# Swapping side chains on a nanobody against ribosomal protein uL23

The target is uL23, a protein of the large ribosomal subunit. The site addressed here combines a strand near its N-terminus, the end of a helix and a loop near its C-terminus.

Target sequence: MNPRNVVIRPVVSEKSYALLAAGKYTFRVHDRAHKTQIRQAVEEIFGVRVLAVRTMNVKPKPKRRGHTSGHRRKWKKAVVQLHPDDSIELFEGQEA

Starting nanobody sequence: EVQLVESGGGLVQAGGSLRLSCVASGISVKNHILAWYRQPPGNERDWVATILLSGTNYADSVKGRFTVSRDNAKNTLYLQMNSLEPEDTATYYCWDLFNNIWGQGTLVTVSS

Folding the sequences together gives this model.
């Protein structure tokens, strides 16, 4: 695992978008990333203060039609709570 | 298709300056969060700088020496590197956050 690449991309969904109002940002992260690595990466890359990180493993749920089963293991999601005075302006196409 | 192409690398003496370019296609650099990373020989990629929609952020090791900027007319991201040190020797890559797309890199060698 390359610890420098712990943040892969933003997670864009109705749920993750709603969390923005509470100052919570959702990212797909490398599956071997730890909370401390995620905190450090987000603070450094975006220049923000991180108060908390929650991680969860998410199982892929491929559709039966056109099933491609190569990488069916779980991926890791992180919900990052920023300081109330900080924000990240993430979106160009919000409906990704 | 989104594509990023770095250029401007080369050999430079310590204390010198270089400007790297990252030409984008398939996106507008004006509206994307972009970053520079570097990979020193035999090491993993390290974050260098991020240009946000409304600001910039730099790794401590390059603050005051490196400046990231956009040229919207040329759809290009720049990295101005001043006061170069041998420790800055690396392949430099640009990165687009939203699409998670990397360029192929440009080599910078700083000789003492």
């Amino acid at each position: 695992m390359n610890p420098r690449n712990v943040v892969i991309r933003p997670v864009v969904s109705e749920k993750s978008y709603a969390l923005l109002a509470a100052g919570k940002y959702t990212f797909r992260v490398h599956d071997r990333a730890h909370k401390t690595q995620i905190r450090q990466a987000v603070e450094e890359i975006f220049g923000v203060r991180v108060l908390a990180v929650r991680t969860m493993n998410v199982k892929p749920k491929p559709k039966r039609r056109g099933h491609t089963s190569g990488h069916r293991r779980k991926w890791k999601k992180a919900v990052v709570q920023l300081h109330p005075d900080d924000s990240i302006e993430l979106f160009e196409g919000q409906e990704a | 298709e989104v594509q990023l192409v770095e250029s401007g690398g080369g050999l430079v003496q310590a204390g010198g300056s270089l400007r790297l370019s990252c030409v984008a296609s398939g996106i507008s650099v004006k509206n994307h969060i972009l970053a520079w990373y570097r990979q020193p020989p035999g090491n993993e990629r390290d974050w260098v700088a991020t240009i946000l929609l409304s600001g910039t952020n730099y790794a401590d090791s390059v603050k005051g020496r490196f400046t990231v900027s956009r040229d919207n007319a040329k759809n290009t991201l720049y990295l101005q590197m001043n006061s170069l040190e041998p420790e800055d020797t690396a392949t430099y890559y640009c990165w687009d956050l939203f699409n998670n797309i990397w360029g192929q890199g440009t080599l910078v060698t700083v000789s003492s």

On the target, the strand supplies Ile8, Arg9 and Pro10, the helix ends in Glu44, Ile45 and Phe46, and the loop places greasy Leu90 and Phe91 between acidic Glu89 and Glu92. Numbering is sequential along each chain and follows no antibody scheme.

Each variant makes one swap in the best design so far, called the reference. Every structure and every effect on binding described here is computed, with no experiment behind it.

## L52Y

Leu52, in the binder's CDR2 loop, rests against target Phe46. If the tyrosine variant were built, would it be expected to outbind the reference?

Prediction: Probably not; it would fall short.

The variant has no reliable pose, so its contacts are unknown. Tyrosine may be too long or too polar for this spot. Leucine stays.

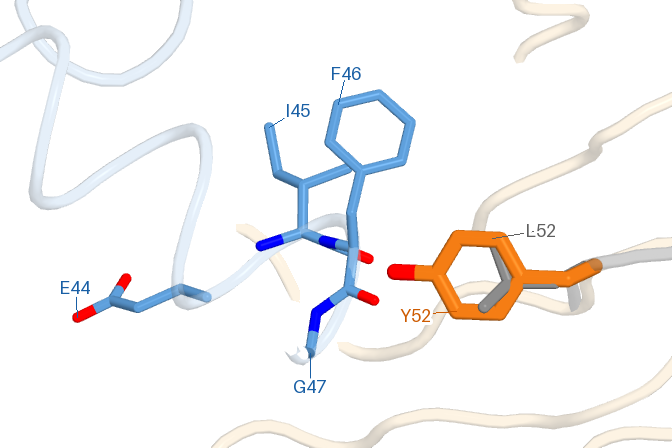
L52Y laid onto the reference pose, with the old side chain gray, the new one orange and target Glu44, Ile45, Phe46 and Gly47 blue. Here and below, any dashes link polar atoms that lie close in one sampled model; the text follows the consensus of the predictions, so the two can differ.

## I33L

Binder Ile33, in CDR1, touches target Leu90 and here becomes leucine. Briefly, what is the modelled effect on binding?

Prediction: The swap impairs it.

No dependable pose emerges. The two residues are equally large and similarly greasy, so the position of the branch may be what matters. The reference keeps isoleucine.

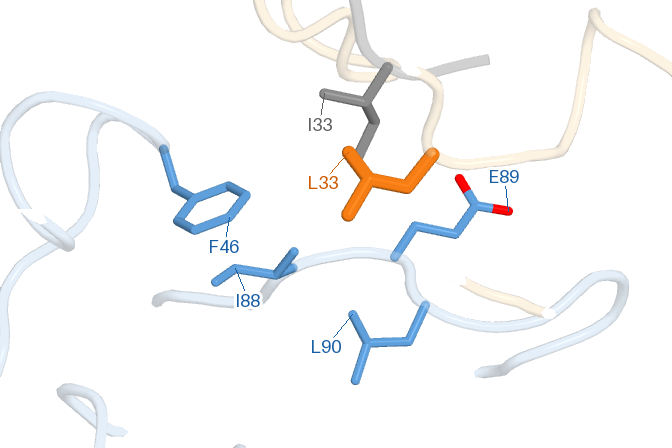
I33L beside target Phe46, Ile88, Glu89 and Leu90.

## N57S

In CDR2, binder Asn57 hydrogen-bonds to the backbone of target Glu44. If we swap in serine, do we lose predicted affinity?

Prediction: Yes, affinity falls.

The variant's placement is uncertain. Serine can also form hydrogen bonds, but it is shorter and perhaps cannot reach the helix end. Asparagine stays.

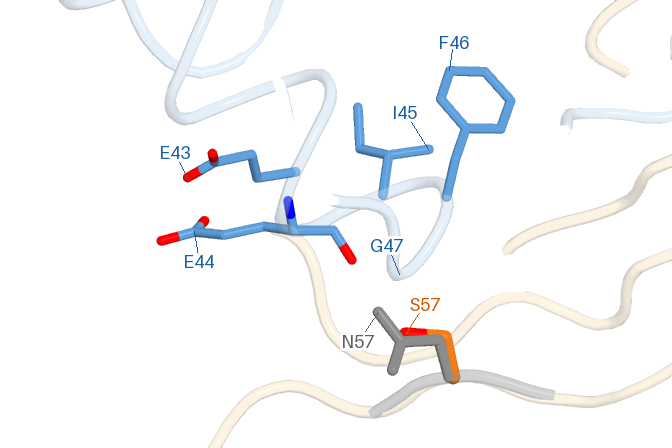
N57S laid onto the reference pose, near target Glu44, Ile45 and Phe46.

## L53R

Binder Leu53, also in CDR2, lies against target Glu89. What does an arginine here do to computed affinity?

Prediction: It raises it.

Arg53 still lies against Glu89 and adds a salt bridge to it. Arginine probably suits this acidic loop because its carbon chain preserves the packing while its tip supplies the opposite charge. The L53R variant becomes the reference.

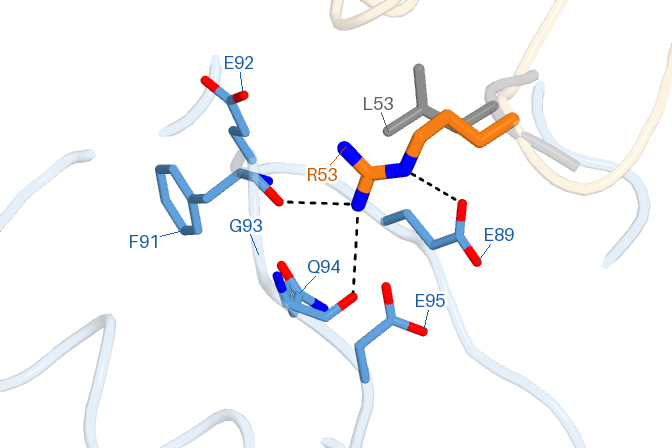
L53R beside target Glu89, Phe91, Glu92 and their neighbours.

## L97Y

Binder Leu97, in CDR3, nestles against target Pro10 and Phe46. With tyrosine in its place, is modelled binding tightened or loosened?

Prediction: Loosened greatly, by the look of it.

There is no trustworthy pose to inspect. One plausible cause is tyrosine's hydroxyl, which is costly to bury among nonpolar groups without a hydrogen-bond partner. The swap is dropped.

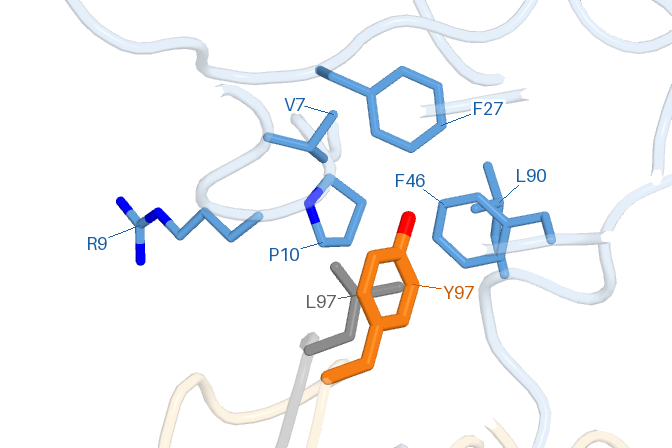
L97Y with target Val7, Pro10, Phe27, Phe46 and Leu90.

## S54T

Binder Ser54, in CDR2, only grazes target Glu89. Which word fits the threonine variant's expected binding, stronger or weaker?

Prediction: Neither; it is about equal.

Thr54 makes no consistent contact with the target, so the extra methyl group seems to have little to help or hinder. The reference is unchanged.

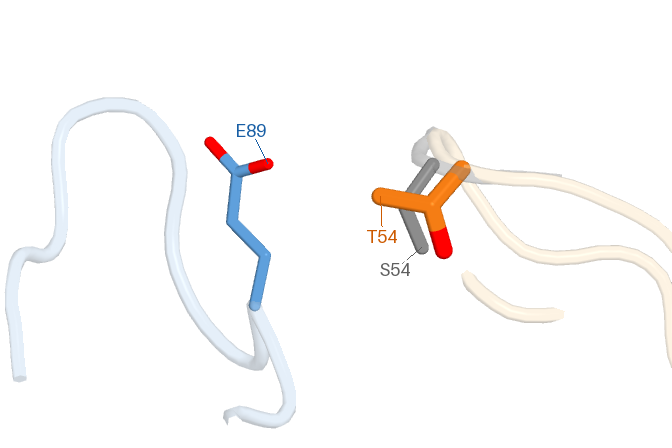
S54T near target Glu89.

## F98W

In the current reference, binder Phe98 in CDR3 touches target Val12 and Phe91, and its backbone hydrogen-bonds to target Arg9. Would a tryptophan variant, once built, be expected to bind better?

Prediction: Probably not; it would trail the reference.

Trp98 lies along target Glu89 through Glu92 and hydrogen-bonds to the Glu89 backbone. Elsewhere, binder Ile33 loses its contact with target Phe46, and target Arg4 loses both a hydrogen bond from binder Tyr37 and a salt bridge with binder Asp46. The larger ring may shift the whole binder, buying local contacts at the expense of distant ones. The swap is not kept.

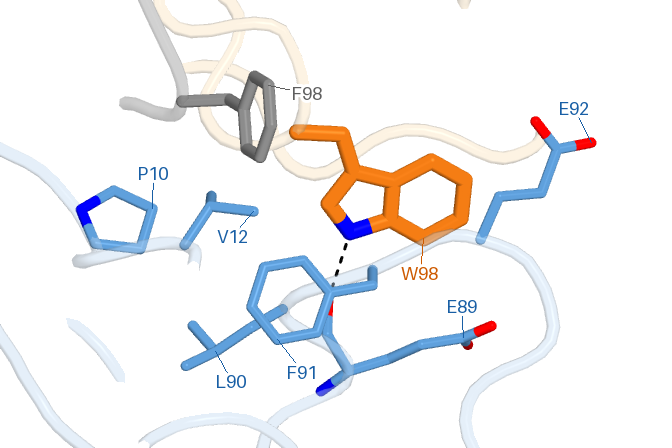
F98W with target Pro10, Val12 and Glu89 through Glu92.

## T50P

Binder Thr50, in CDR2, presses against target Ile45 and hydrogen-bonds to its backbone. In short, what does proline here mean for predicted binding?

Prediction: It impairs it severely.

The variant cannot be placed with confidence. Proline has neither a hydroxyl nor a backbone NH to donate a hydrogen bond, and it may also distort the binder's strand. Threonine stays.

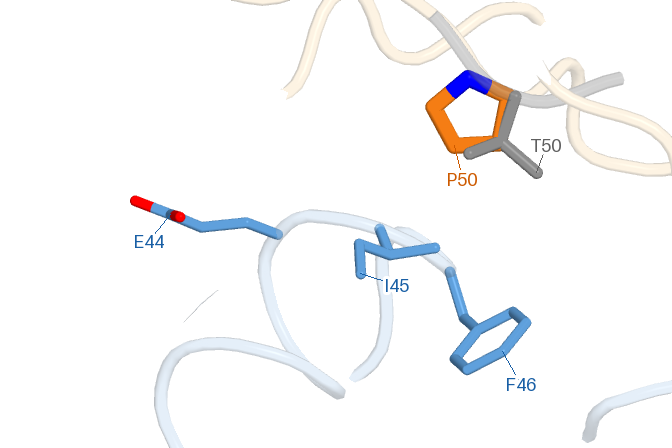
T50P laid onto the reference pose, beside target Glu44, Ile45 and Phe46.

## N31M

Binder Asn31, in CDR1, contacts target Glu92. If we make it methionine, does computed affinity drop?

Prediction: No, affinity is roughly kept.

Met31 only brushes target Glu92, Gln94 and Glu95. That such a different side chain changes so little suggests a peripheral position. The reference retains asparagine.

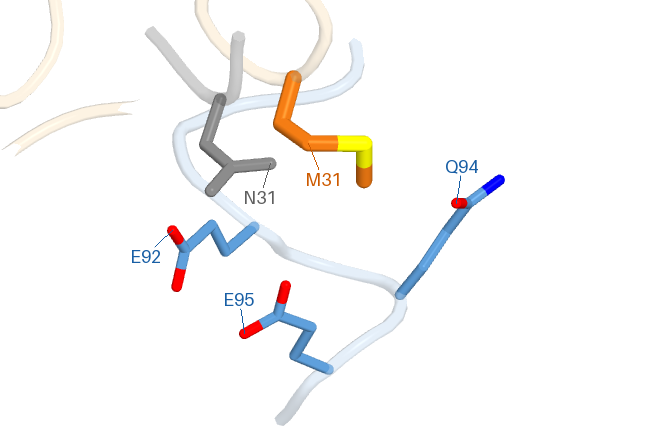
N31M near target Glu92, Gln94 and Glu95.

## L97D

This swap replaces binder Leu97, the CDR3 partner of target Pro10 and Phe46, with aspartate. What happens to modelled affinity?

Prediction: It falls sharply.

No reliable pose results. Aspartate resembles leucine in shape, but its charge probably pays a steep price for leaving water to face a greasy surface. The swap is discarded.

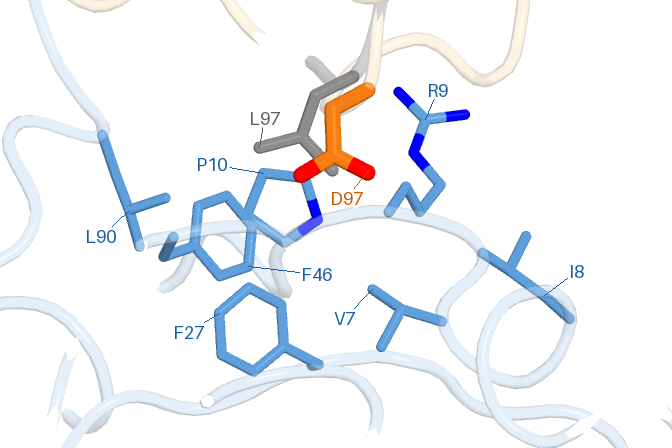
L97D laid onto the reference pose, with target Val7, Pro10, Phe27, Phe46 and Leu90.

## N100V

Binder Asn100, in CDR3, makes glancing contact with target Ile8 and Arg9. Does valine tighten or loosen predicted binding?

Prediction: It appears to loosen it.

The new pose is uncertain, and such light contacts do not explain the loss. Asparagine might help shape CDR3, and it stays.

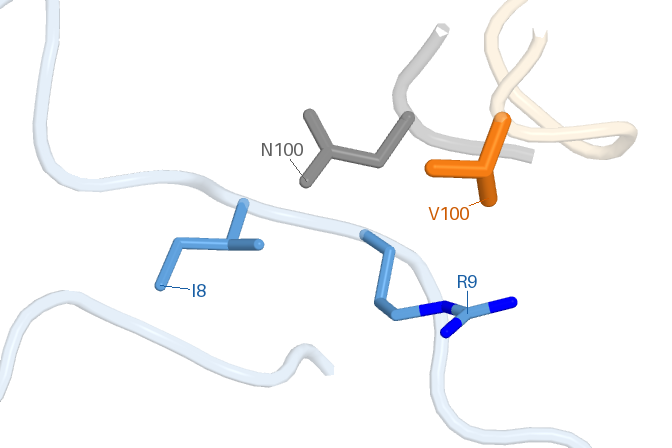
N100V beside target Ile8 and Arg9.

## N57W

In the current reference, binder Asn57 in CDR2 hydrogen-bonds to the backbone of target Ile45 and Phe46. Is the tryptophan variant's computed binding stronger or weaker?

Prediction: Much weaker.

The model offers no convincing pose. With both small serine and bulky tryptophan falling short, the helix end seems to favor a compact polar group with asparagine's reach. The reference stands.

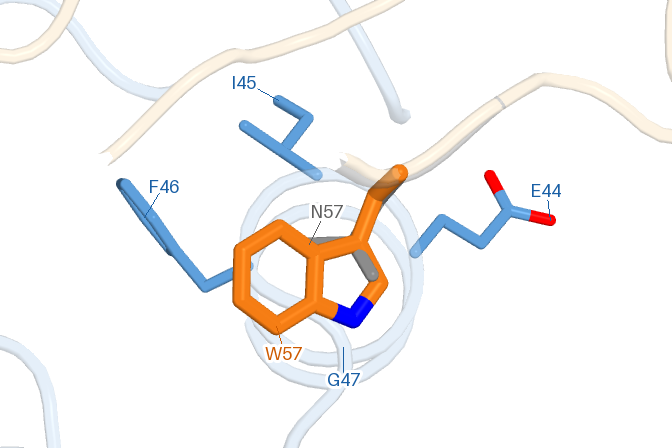
N57W laid onto the reference pose, near target Glu44 through Gly47.

## L97F

Here binder Leu97 in CDR3, still against target Pro10 and Phe46, becomes phenylalanine. If this variant were built, should we expect it to beat the reference at binding?

Prediction: Most likely, yes.

Phe97 keeps both contacts and also reaches target Val7, Arg9, Phe27 and Leu90. The ring appears to fill a largely hydrophobic pocket that leucine only partly occupies. Tyrosine differs by just a hydroxyl, which points to that group's polarity or added length as its problem. L97F joins L53R in the reference.

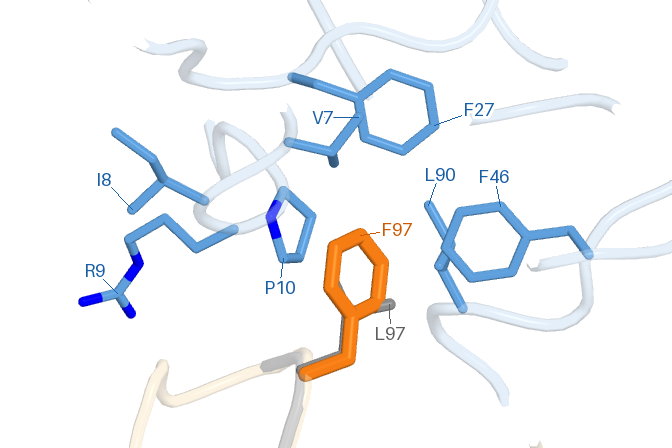
L97F among target Val7, Arg9, Pro10, Phe27, Phe46 and Leu90.

## T50I

Binder Thr50 in CDR2 still touches target Ile45 and hydrogen-bonds to its backbone. In brief, how does isoleucine affect modelled binding?

Prediction: It impairs it badly.

No firm pose is found. Isoleucine keeps threonine's branching but replaces the hydroxyl with a larger, nonpolar group. Since proline lacks that hydroxyl too, losing the hydrogen bond is a likely shared cause. Threonine remains.

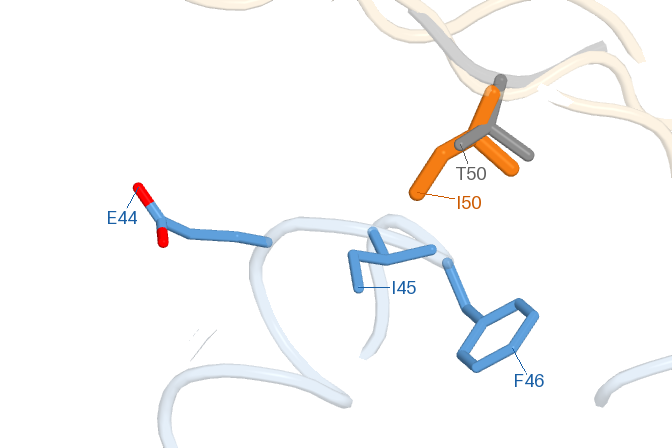
T50I laid onto the reference pose, beside target Glu44, Ile45 and Phe46.

## F98D

Binder Phe98 in CDR3 now rests on target Pro10, Val12 and Phe91, with its backbone hydrogen-bonded to target Arg9. If we put aspartate there, do we give up predicted affinity?

Prediction: Yes, affinity falls steeply.

The variant has no dependable pose. A negative charge may sit poorly among these nonpolar residues and near the target's acidic loop. The swap is dropped.

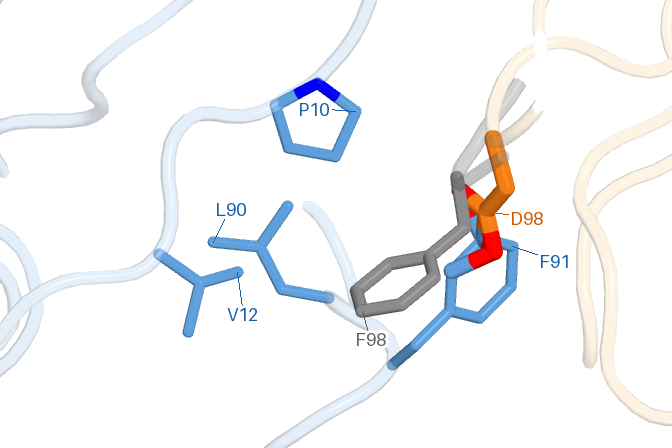
F98D with target Pro10, Val12, Leu90 and Phe91.

## F98N

The same binder Phe98, in contact with target Arg9, Pro10, Val12 and Phe91, becomes asparagine. Is expected binding stronger or weaker?

Prediction: Stronger.

Asn98 trades the old contacts for a hydrogen bond to the backbone of target Leu90, and binder Leu52 regains its contact with target Phe46. Asparagine's neutral amide can donate a hydrogen bond where the similarly sized aspartate cannot, which may explain their opposite results. Tryptophan also bonds to this loop's backbone, but asparagine seems small enough to do so without disturbing other contacts. F98N is carried forward.

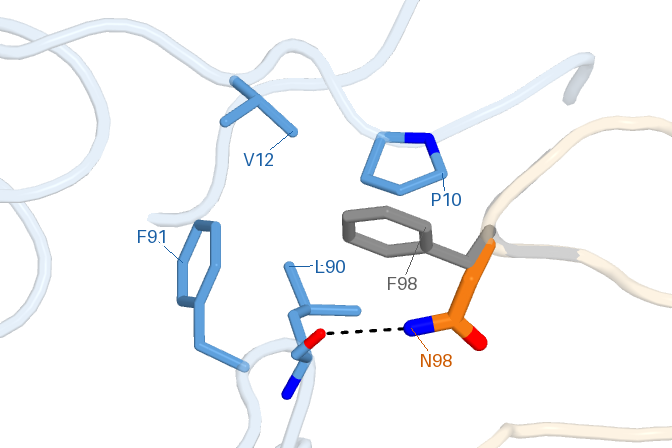
F98N with target Pro10, Val12, Leu90 and Phe91.

## The design with L53R, L97F and F98N

The best design overall carries these three swaps. It is predicted to bind far better than the starting nanobody, though confidence in its modelled interface is only moderate.

Final sequence: EVQLVESGGGLVQAGGSLRLSCVASGISVKNHILAWYRQPPGNERDWVATILRSGTNYADSVKGRFTVSRDNAKNTLYLQMNSLEPEDTATYYCWDFNNNIWGQGTLVTVSS

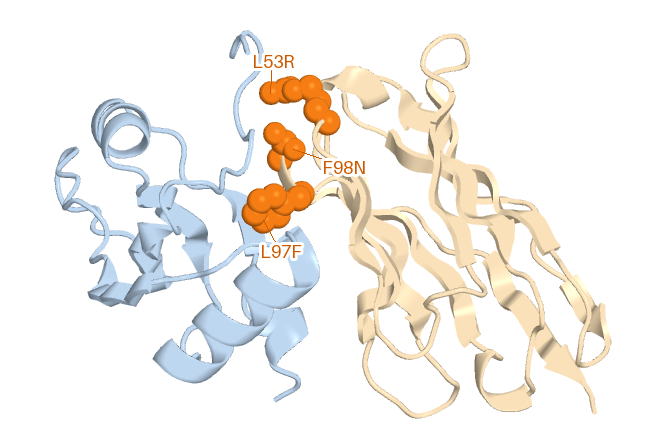
The final complex, with the target pale blue, the binder pale orange and the side chains changed by L53R, L97F and F98N as orange spheres.

## What uL23 wants from a binder

The predictions favor a hydrophobic centre with well-matched polar contacts around it. At binder position 97, they favor a plain aromatic ring, set among target Val7, Pro10, Phe27, Phe46 and Leu90. Binder Ile33 and Leu52 add aliphatic packing against target Phe46.

Around that centre, they favor a positive charge at binder position 53 for target Glu89, a small neutral amide at 98 for the target Leu90 backbone, and threonine at 50 for the target Ile45 backbone. Asparagine is also preferred at binder positions 57 and 100, although Asn57 is not among the final contacts.

The framework takes part too, though no swap tests it. Binder Tyr37, Asp46 and Trp47 all engage target Arg4, and Trp47 also rests on the helix end.

The predictions argue against aspartate at 97 or 98, tyrosine at 52 or 97, tryptophan at 57 or 98, and losing the hydroxyl at 50. Binder positions 31 and 54 look more forgiving, on the evidence of one swap each.